# Fitting a nanobody to the sheet and helix of PAE3582

A phenylalanine projects from a helix near the end of UPF0237 protein PAE3582, beside a row of beta strands. It is the landmark of the site where our binder, a 116-residue nanobody, is modelled to sit.

Target sequence: MELAVVSVLGADRVGIVAGISSVLAKHNVNIVDISQTVVQNIFSMVMIVDISKADVDISQLRRELEEEGKRLGVMVAVYHIDVFKYMQRI

Starting nanobody: EVQLVESGGGLVQPGRSLTLSCAASGFTSGTNQMGWYRQAPGKQRELVAAIIFSFTIYADSVKGRFTISRDNAKNSIYLQMNSLRPEDTALYYCAAHDFILAKTYWGQGTQVTVSS

Here is the predicted structure of the unmutated complex.
């Protein structure tokens, strides 16, 4: 299983989850866990996704998710799980 | 602000066991990853084990010997270290990552020394 994290932040509006999920589904990426909240009209979401069967690499997936985020008015970030092997103190 | 406090380090003989604890406070809605990292003298800090939501990951060098667990009611994670070896000697740090803020929080570290 090859995992990535997708985080989403922005003004709450109809269709955020649907839009992001549609890009994932188009590329055969399964959502394995999700946490979302809305506080004072701010939407935030973190997803764990399985990219082991994705038809694009993570760089292309990130670009398409960021593009969808722009359409939805939200900021999207994508991290491969391996980035946590190399975290350093800030 | 997220604060992390490690405990449970010490001096132990090879083959013995030790349990590390990390108590967290000040969690935000984006704090979805916690884990243990270690740094031996002269070495780079390396991942030992992490929990991200319901998933756990382990360094190859500790698989089968170490187990990470979480108690959400206490906002704590634990590292059960079995069959300890001298090469496990290191300063062990608890870390938490907030994916919304893109920020990592680190504890002060707890020393584990495995020696005869």
């Amino acid at each position: 299983m090859e995992l990535a994290v997708v985080s989403v932040l922005g003004a709450d509006r109809v269709g955020i989850v649907a839009g992001i999920s549609s890009v994932l589904a188009k590329h055969n990426v399964n959502i394995v866990d999700i946490s979302q909240t809305v506080v004072q009209n701010i939407f935030s979401m973190v997803m764990i996704v399985d990219i082991s069967k994705a038809d694009v690499d993570i760089s292309q997936l990130r670009r398409e998710l960021e593009e969808e985020g722009k359409r939805l008015g939200v900021m999207v970030a994508v991290y491969h799980i391996d980035v946590f092997k190399y975290m350093q103190r800030i | 602000e997220v604060q992390l406090v490690e405990s449970g380090g010490g001096l132990v003989q090879p083959g013995r066991s030790l349990t590390l604890s990390c108590a967290a406070s000040g969690f935000t809605s984006g704090t979805n990853q916690m884990g243990w990292y270690r740094q031996a003298p002269g070495k780079q800090r390396e991942l030992v084990a992490a929990i991200i939501f319901s998933f756990t990951i382990y360094a190859d060098s500790v698989k089968g010997r170490f187990t990470i667990s979480r108690d959400n009611a206490k906002n704590s994670i634990y590292l059960q270290m079995n069959s300890l070896r001298p090469e496990d000697t290191a300063l062990y740090y608890c870390a938490a990552h907030d994916f919304i803020l893109a920020k990592t929080y680190w504890g002060q570290g707890t020393q584990v020394t495995v020696s005869s």

Every structure and binding outcome here is a prediction, with no laboratory measurement behind it. Residues are numbered sequentially along each chain, not by an antibody scheme.

The nanobody starts with its three binding loops, CDR1 to CDR3, spread over the strands and that phenylalanine, target Phe84. Its framework meets the helix and the tail beyond. Each round tests a variant of the best design so far, the incumbent, and substitutions carry forward only if the variant beats it.

## CDR2 and CDR3 against the sheet

Which is predicted to bind more tightly, F53R/F99L or the starting design? Neither; they look equivalent. Binder Arg53 keeps target Ser35 and Val46 but gives up Asp33, Ile34 and Ile48. Binder Leu99 covers the same residues as the ring it replaces, while its backbone hydrogen bond moves from target Ser7 to Tyr79.

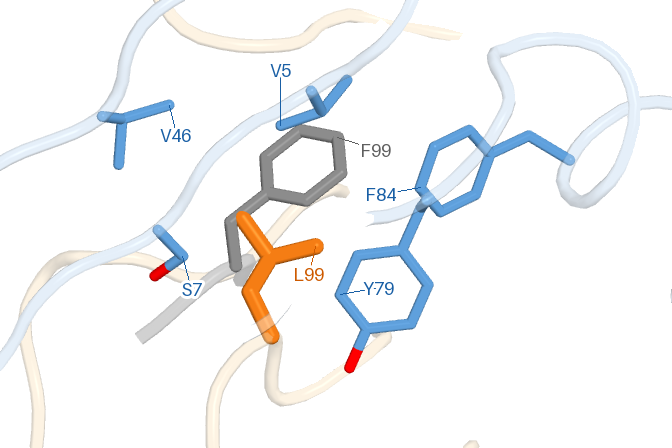
F99L beside target Val5, Ser7, Val46, Tyr79 and Phe84, with the old side chain gray, the new one orange and the target blue. These views use one predicted model apiece and draw its polar contacts as dashes; the text counts only contacts that most of the models share.

Does predicted binding go down after F55G/I100V? Yes, it does. Binder Phe55 had rested against target Met1, Leu3, Val32 and Ile48, and binder Ile100 against Leu9, Ser44 and Val46. The variant cannot be placed reliably. Lost hydrophobic surface is a plausible cause, but either substitution could be responsible.

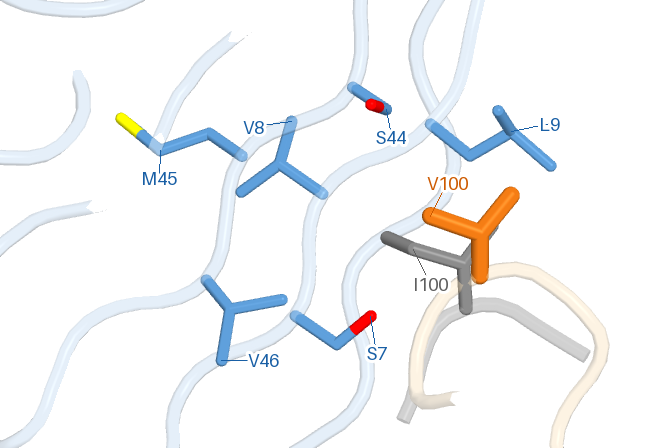
I100V near target Ser7, Leu9, Ser44 and Val46.

Is I52A predicted to be a better binder, a worse one or equivalent? A worse one. Binder Ile52 bridges target Ile48 in the sheet and Ile81 and Phe84 in the helix. No dependable pose emerges with alanine, whose methyl group is probably too short to fill that greasy junction.

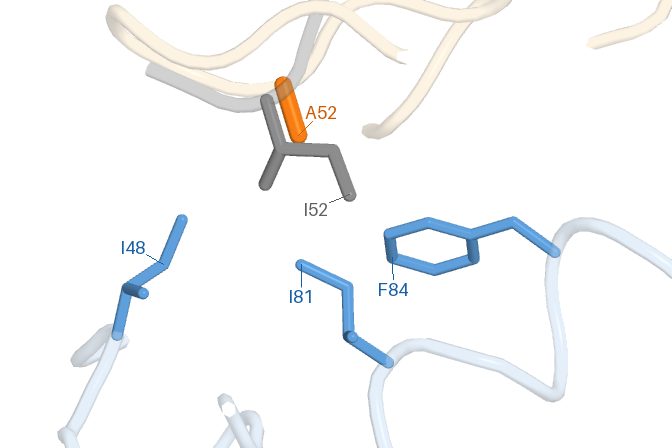
I52A with target Ile48, Ile81 and Phe84.

## Around the helix and tail

Does A102L gain or lose predicted affinity? It does neither. Binder Ala102 only grazes target Tyr79, whereas leucine settles against it. An added contact need not bring an advantage.

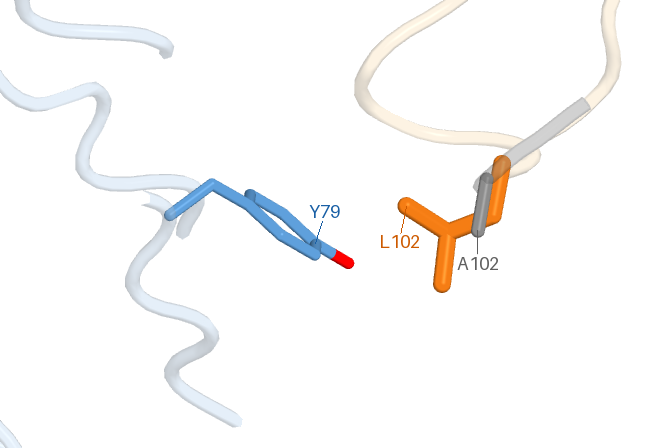
A102L next to target Tyr79.

Between T104Q and the incumbent, which should hold the target more tightly? They come out about even in the prediction. Threonine and glutamine both lean on target Met87, so the longer side chain appears to do the same job.

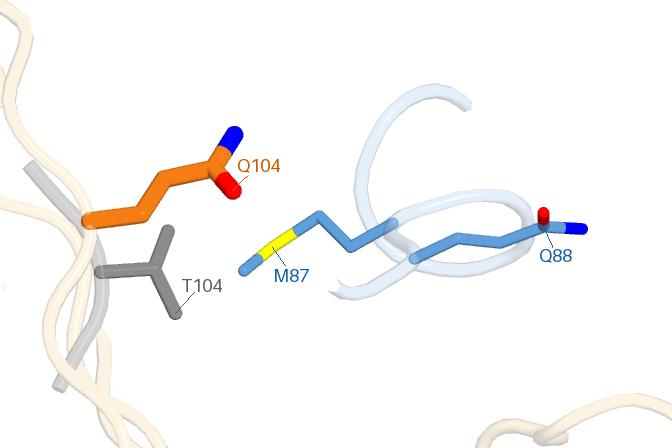
T104Q alongside target Met87 and Gln88.

Does N32W/H97I weaken modelled binding? No, it stays level. Binder Asn32 touched target Val46, but tryptophan finds no lasting partner, and binder Thr31 picks up that contact. Binder Ile97 keeps the histidine's contact with target Phe84 and adds Met87. Gains and losses may cancel, and the starting design remains the incumbent.

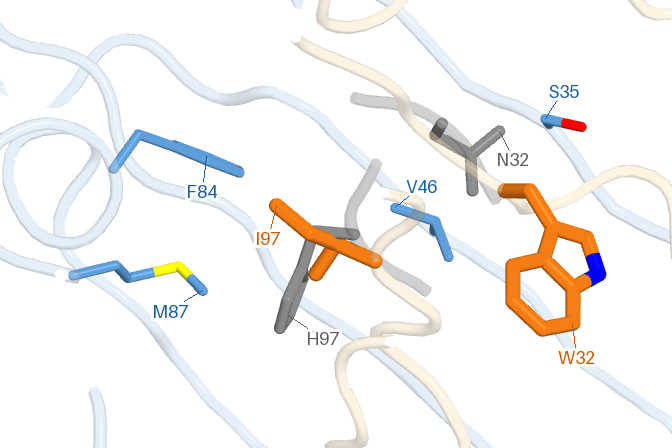
N32W/H97I with target Ser35, Val46, Phe84 and Met87.

## The CDR2 turn and target Ser35

How does F53G/H97K rate: better, worse or equivalent? It is predicted to bind better, and both substitutions carry forward. Binder Phe53 had covered target Asp33, Ile34, Ser35, Val46 and Ile48, while glycine merely brushes Ser35 and Val46. At binder position 97, packing against target Phe84 gives way to a light touch on Tyr79.

The pose also shifts: binder Ser54 now hydrogen-bonds to target Ser35, binder Ile52 reaches target Val5, and binder Arg45 no longer sits near the like charge of target Arg89. Removing the ring may let the loop reseat, though neither substitution can take the credit alone.

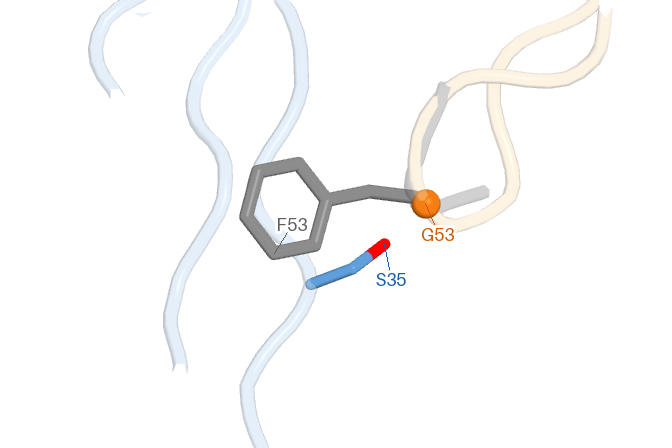
F53G near target Ser35, with the old binder laid onto the new pose.

Does G53D lose or gain affinity relative to this new incumbent? It is predicted to lose a great deal. Glycine sat lightly by target Ser35 and Val46, and the aspartate variant has no trustworthy pose. A carboxylate may be costly to bury there, especially with target Asp33 nearby.

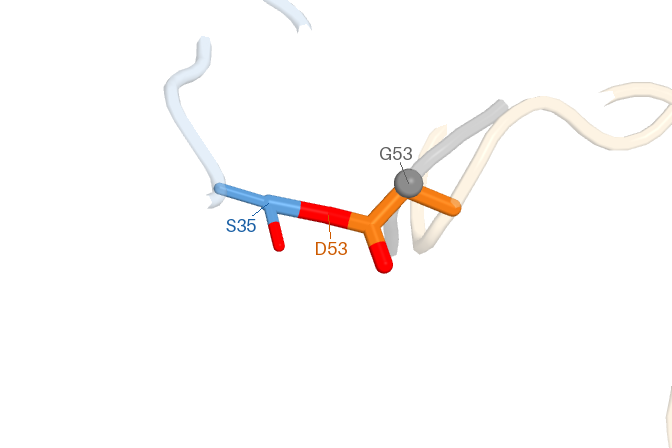
G53D beside target Ser35.

Which has the tighter predicted grip, G53L or the incumbent? The incumbent does. Leucine reaches target Asp33, Ile34, Val46, Met47 and Ile48, far more than glycine did. But the pose moves, and binder Ser54 trades its hydrogen bonds with target Ser35 for a backbone bond to Asp33. How the loop sits seems to matter more than how much position 53 touches.

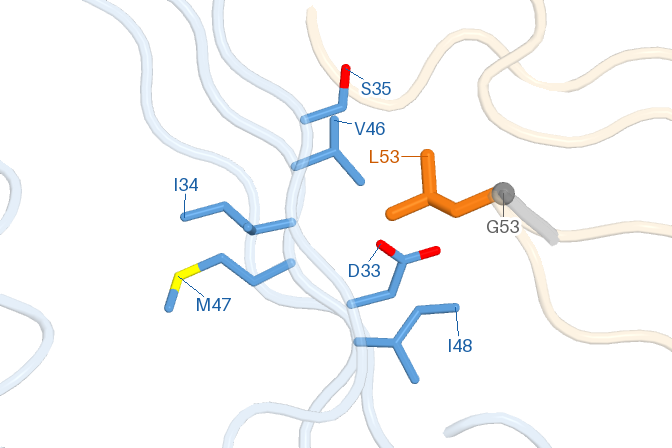
G53L among target Asp33, Ile34, Ser35, Val46, Met47 and Ile48, with the old binder overlaid on the new pose.

## CDR1 on the helix, CDR2 on the sheet

Does computed binding fall with Q33Y? No, it rises, and the variant becomes the incumbent. Binder Gln33 touched only target Phe84, while tyrosine spans Phe84 and Met87. Binder Trp106 also gains contact with target Gln88 and Arg89. A flat ring plausibly suits the aromatic and sulfur-bearing surface better than an amide does.

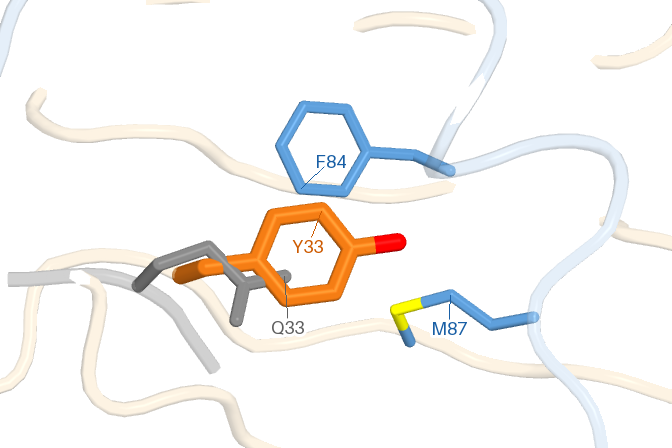
Q33Y facing target Phe84 and Met87.

Is Y33E better, worse or much the same? Worse, by the prediction. Glutamate keeps target Phe84 but loses Met87, and binder Trp106 lets go of target Gln88. A charged group is probably a poor exchange for a ring on this nonpolar patch.

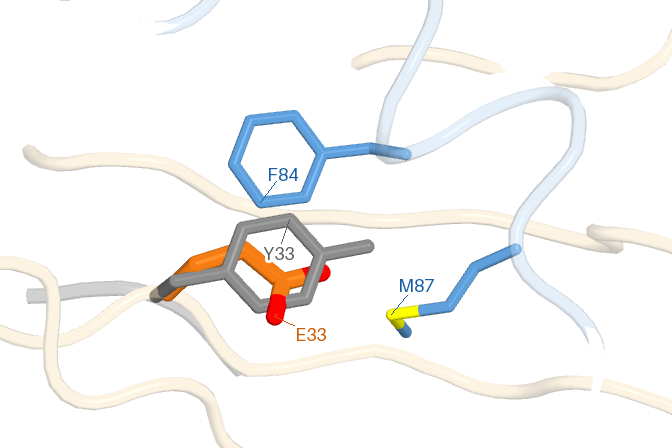
Y33E by target Phe84 and Met87.

Would F55V gain affinity or lose it? It is expected to lose it. Binder Phe55 lies across target Leu3, Asp33 and Ile48, and valine reaches only Leu3. The backbone hydrogen bond between binder Ser54 and target Ser35 goes too. Valine is still hydrophobic, so the likely shortfall is reach.

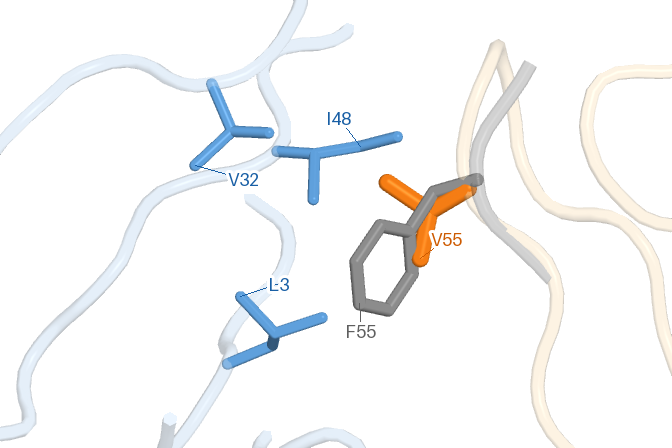
F55V with target Leu3, Val32 and Ile48, the old binder superimposed on the new pose.

Compare Y33F with the incumbent: which binds more tightly in the model? Y33F does, and it is kept. Both rings contact target Phe84 and Met87, so the contacts do not explain the difference. Perhaps the tyrosine hydroxyl pays a price for leaving water without finding a partner.

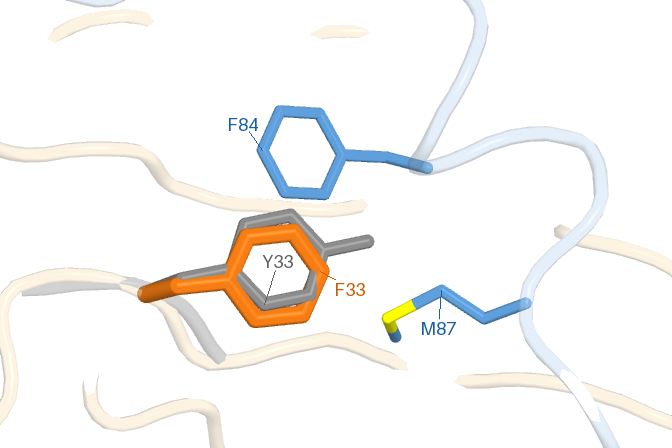
Y33F against target Phe84 and Met87.

With binder Phe33 in place, does F55V reduce predicted binding? Yes, by a large margin. Valine again holds target Leu3 while losing Asp33 and Ile48. Hydrogen bonds from binder Asn32 to target Ser44 and from binder Ser54 to target Ser35 disappear. New contacts elsewhere with target Ile81 and Asp33 apparently fail to compensate.

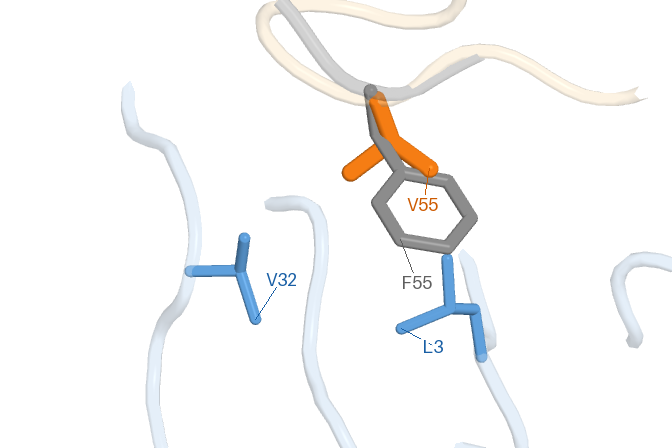
F55V near target Leu3 and Val32, with the old binder laid onto the new pose.

## Across the face of the strands

Does F99L on its own make a better, worse or equivalent binder? A better one in the prediction, so it joins the incumbent. Leucine gives up target Val5 and Val46 but retains Ser7, Tyr79, Phe84 and the backbone hydrogen bond to Tyr79. Binder Ile100 gains target Ser7, suggesting that the loop settles differently. The same substitution made no difference when paired with F53R, so its benefit may have been masked there or may depend on the surrounding residues.

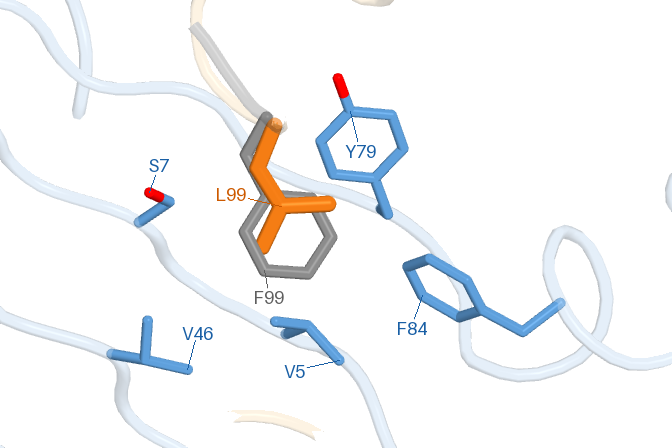
F99L among target Val5, Ser7, Val46, Tyr79 and Phe84.

Is computed affinity gained or lost with I100F? It is lost. Binder Ile100 contacts target Ser7, Leu9 and Met75, and phenylalanine keeps these while adding Val8, Val76 and Ala77. The contacts alone do not account for the loss, though the rigid ring may crowd the strands.

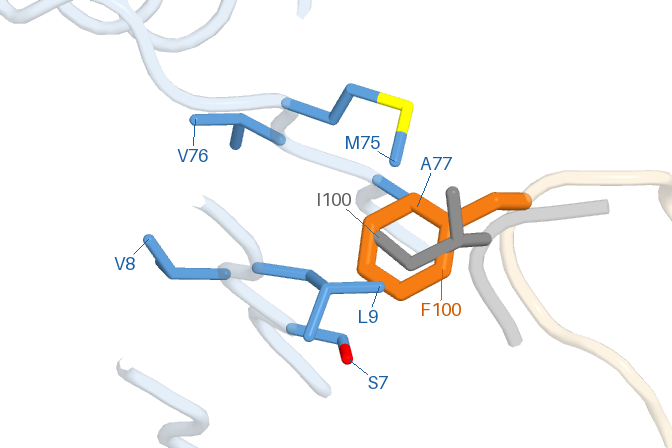
I100F with target Ser7, Val8, Leu9, Met75, Val76 and Ala77.

Which is the tighter predicted binder, F55Y or the incumbent? Neither stands out, so the incumbent stays. Tyrosine covers target Leu3, Asp33 and Ile48 just as phenylalanine does, suggesting that the ring does the work and the hydroxyl is tolerated.

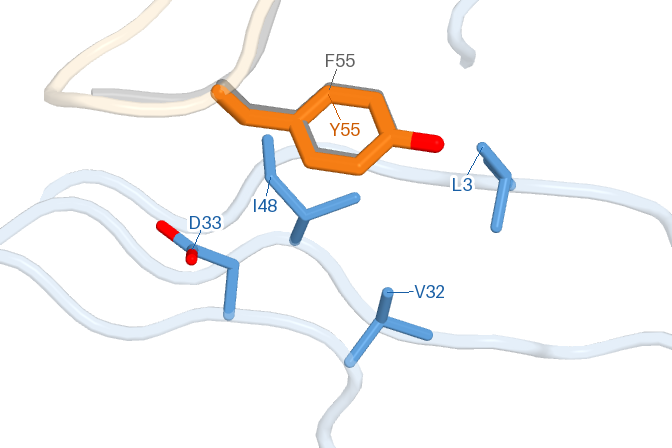
F55Y beside target Leu3, Val32, Asp33 and Ile48.

## The whole interface

The best design of the series carries Q33F/F53G/H97K/F99L and is predicted to bind far better than the start, with a confidently modelled interface.

Final nanobody: EVQLVESGGGLVQPGRSLTLSCAASGFTSGTNFMGWYRQAPGKQRELVAAIIGSFTIYADSVKGRFTISRDNAKNSIYLQMNSLRPEDTALYYCAAKDLILAKTYWGQGTQVTVSS

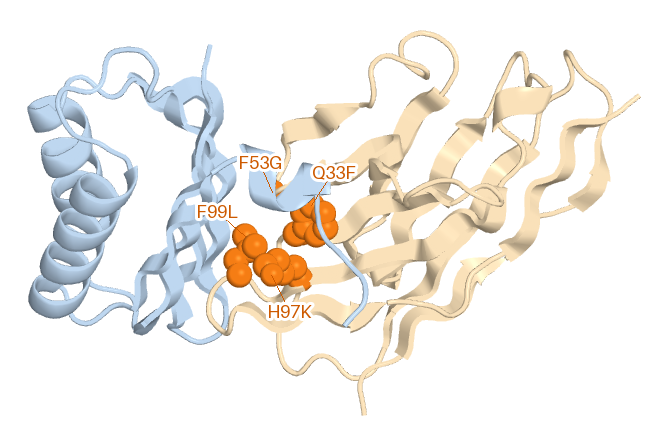
The final complex, with the target pale blue, the binder pale orange and side chains that differ from the start as orange spheres.

At target Phe84 and Met87, the predictions favor an aromatic ring at binder position 33, with phenylalanine ahead of tyrosine. On the sheet they favor a substantial hydrophobic residue such as isoleucine at binder position 52, and phenylalanine or tyrosine at 55 to span target Leu3 and Ile48. Between them, glycine is preferred at 53. It arrives together with binder Lys97, whose own contribution is untested.

In CDR3, the predictions favor leucine at 99, against target Tyr79 and Phe84, and isoleucine at 100, against target Leu9 and Met75. Binder framework residues Tyr37, Arg45, Leu47 and Trp106 line the helix and tail but are never varied, and the larger side chains tried at 102 and 104 bring no predicted gain.

The choices to avoid in the binder are acidic residues at 33 or 53, shortened side chains at 52 or 55, and added bulk at 53 or 100, even when that bulk touches more of the target.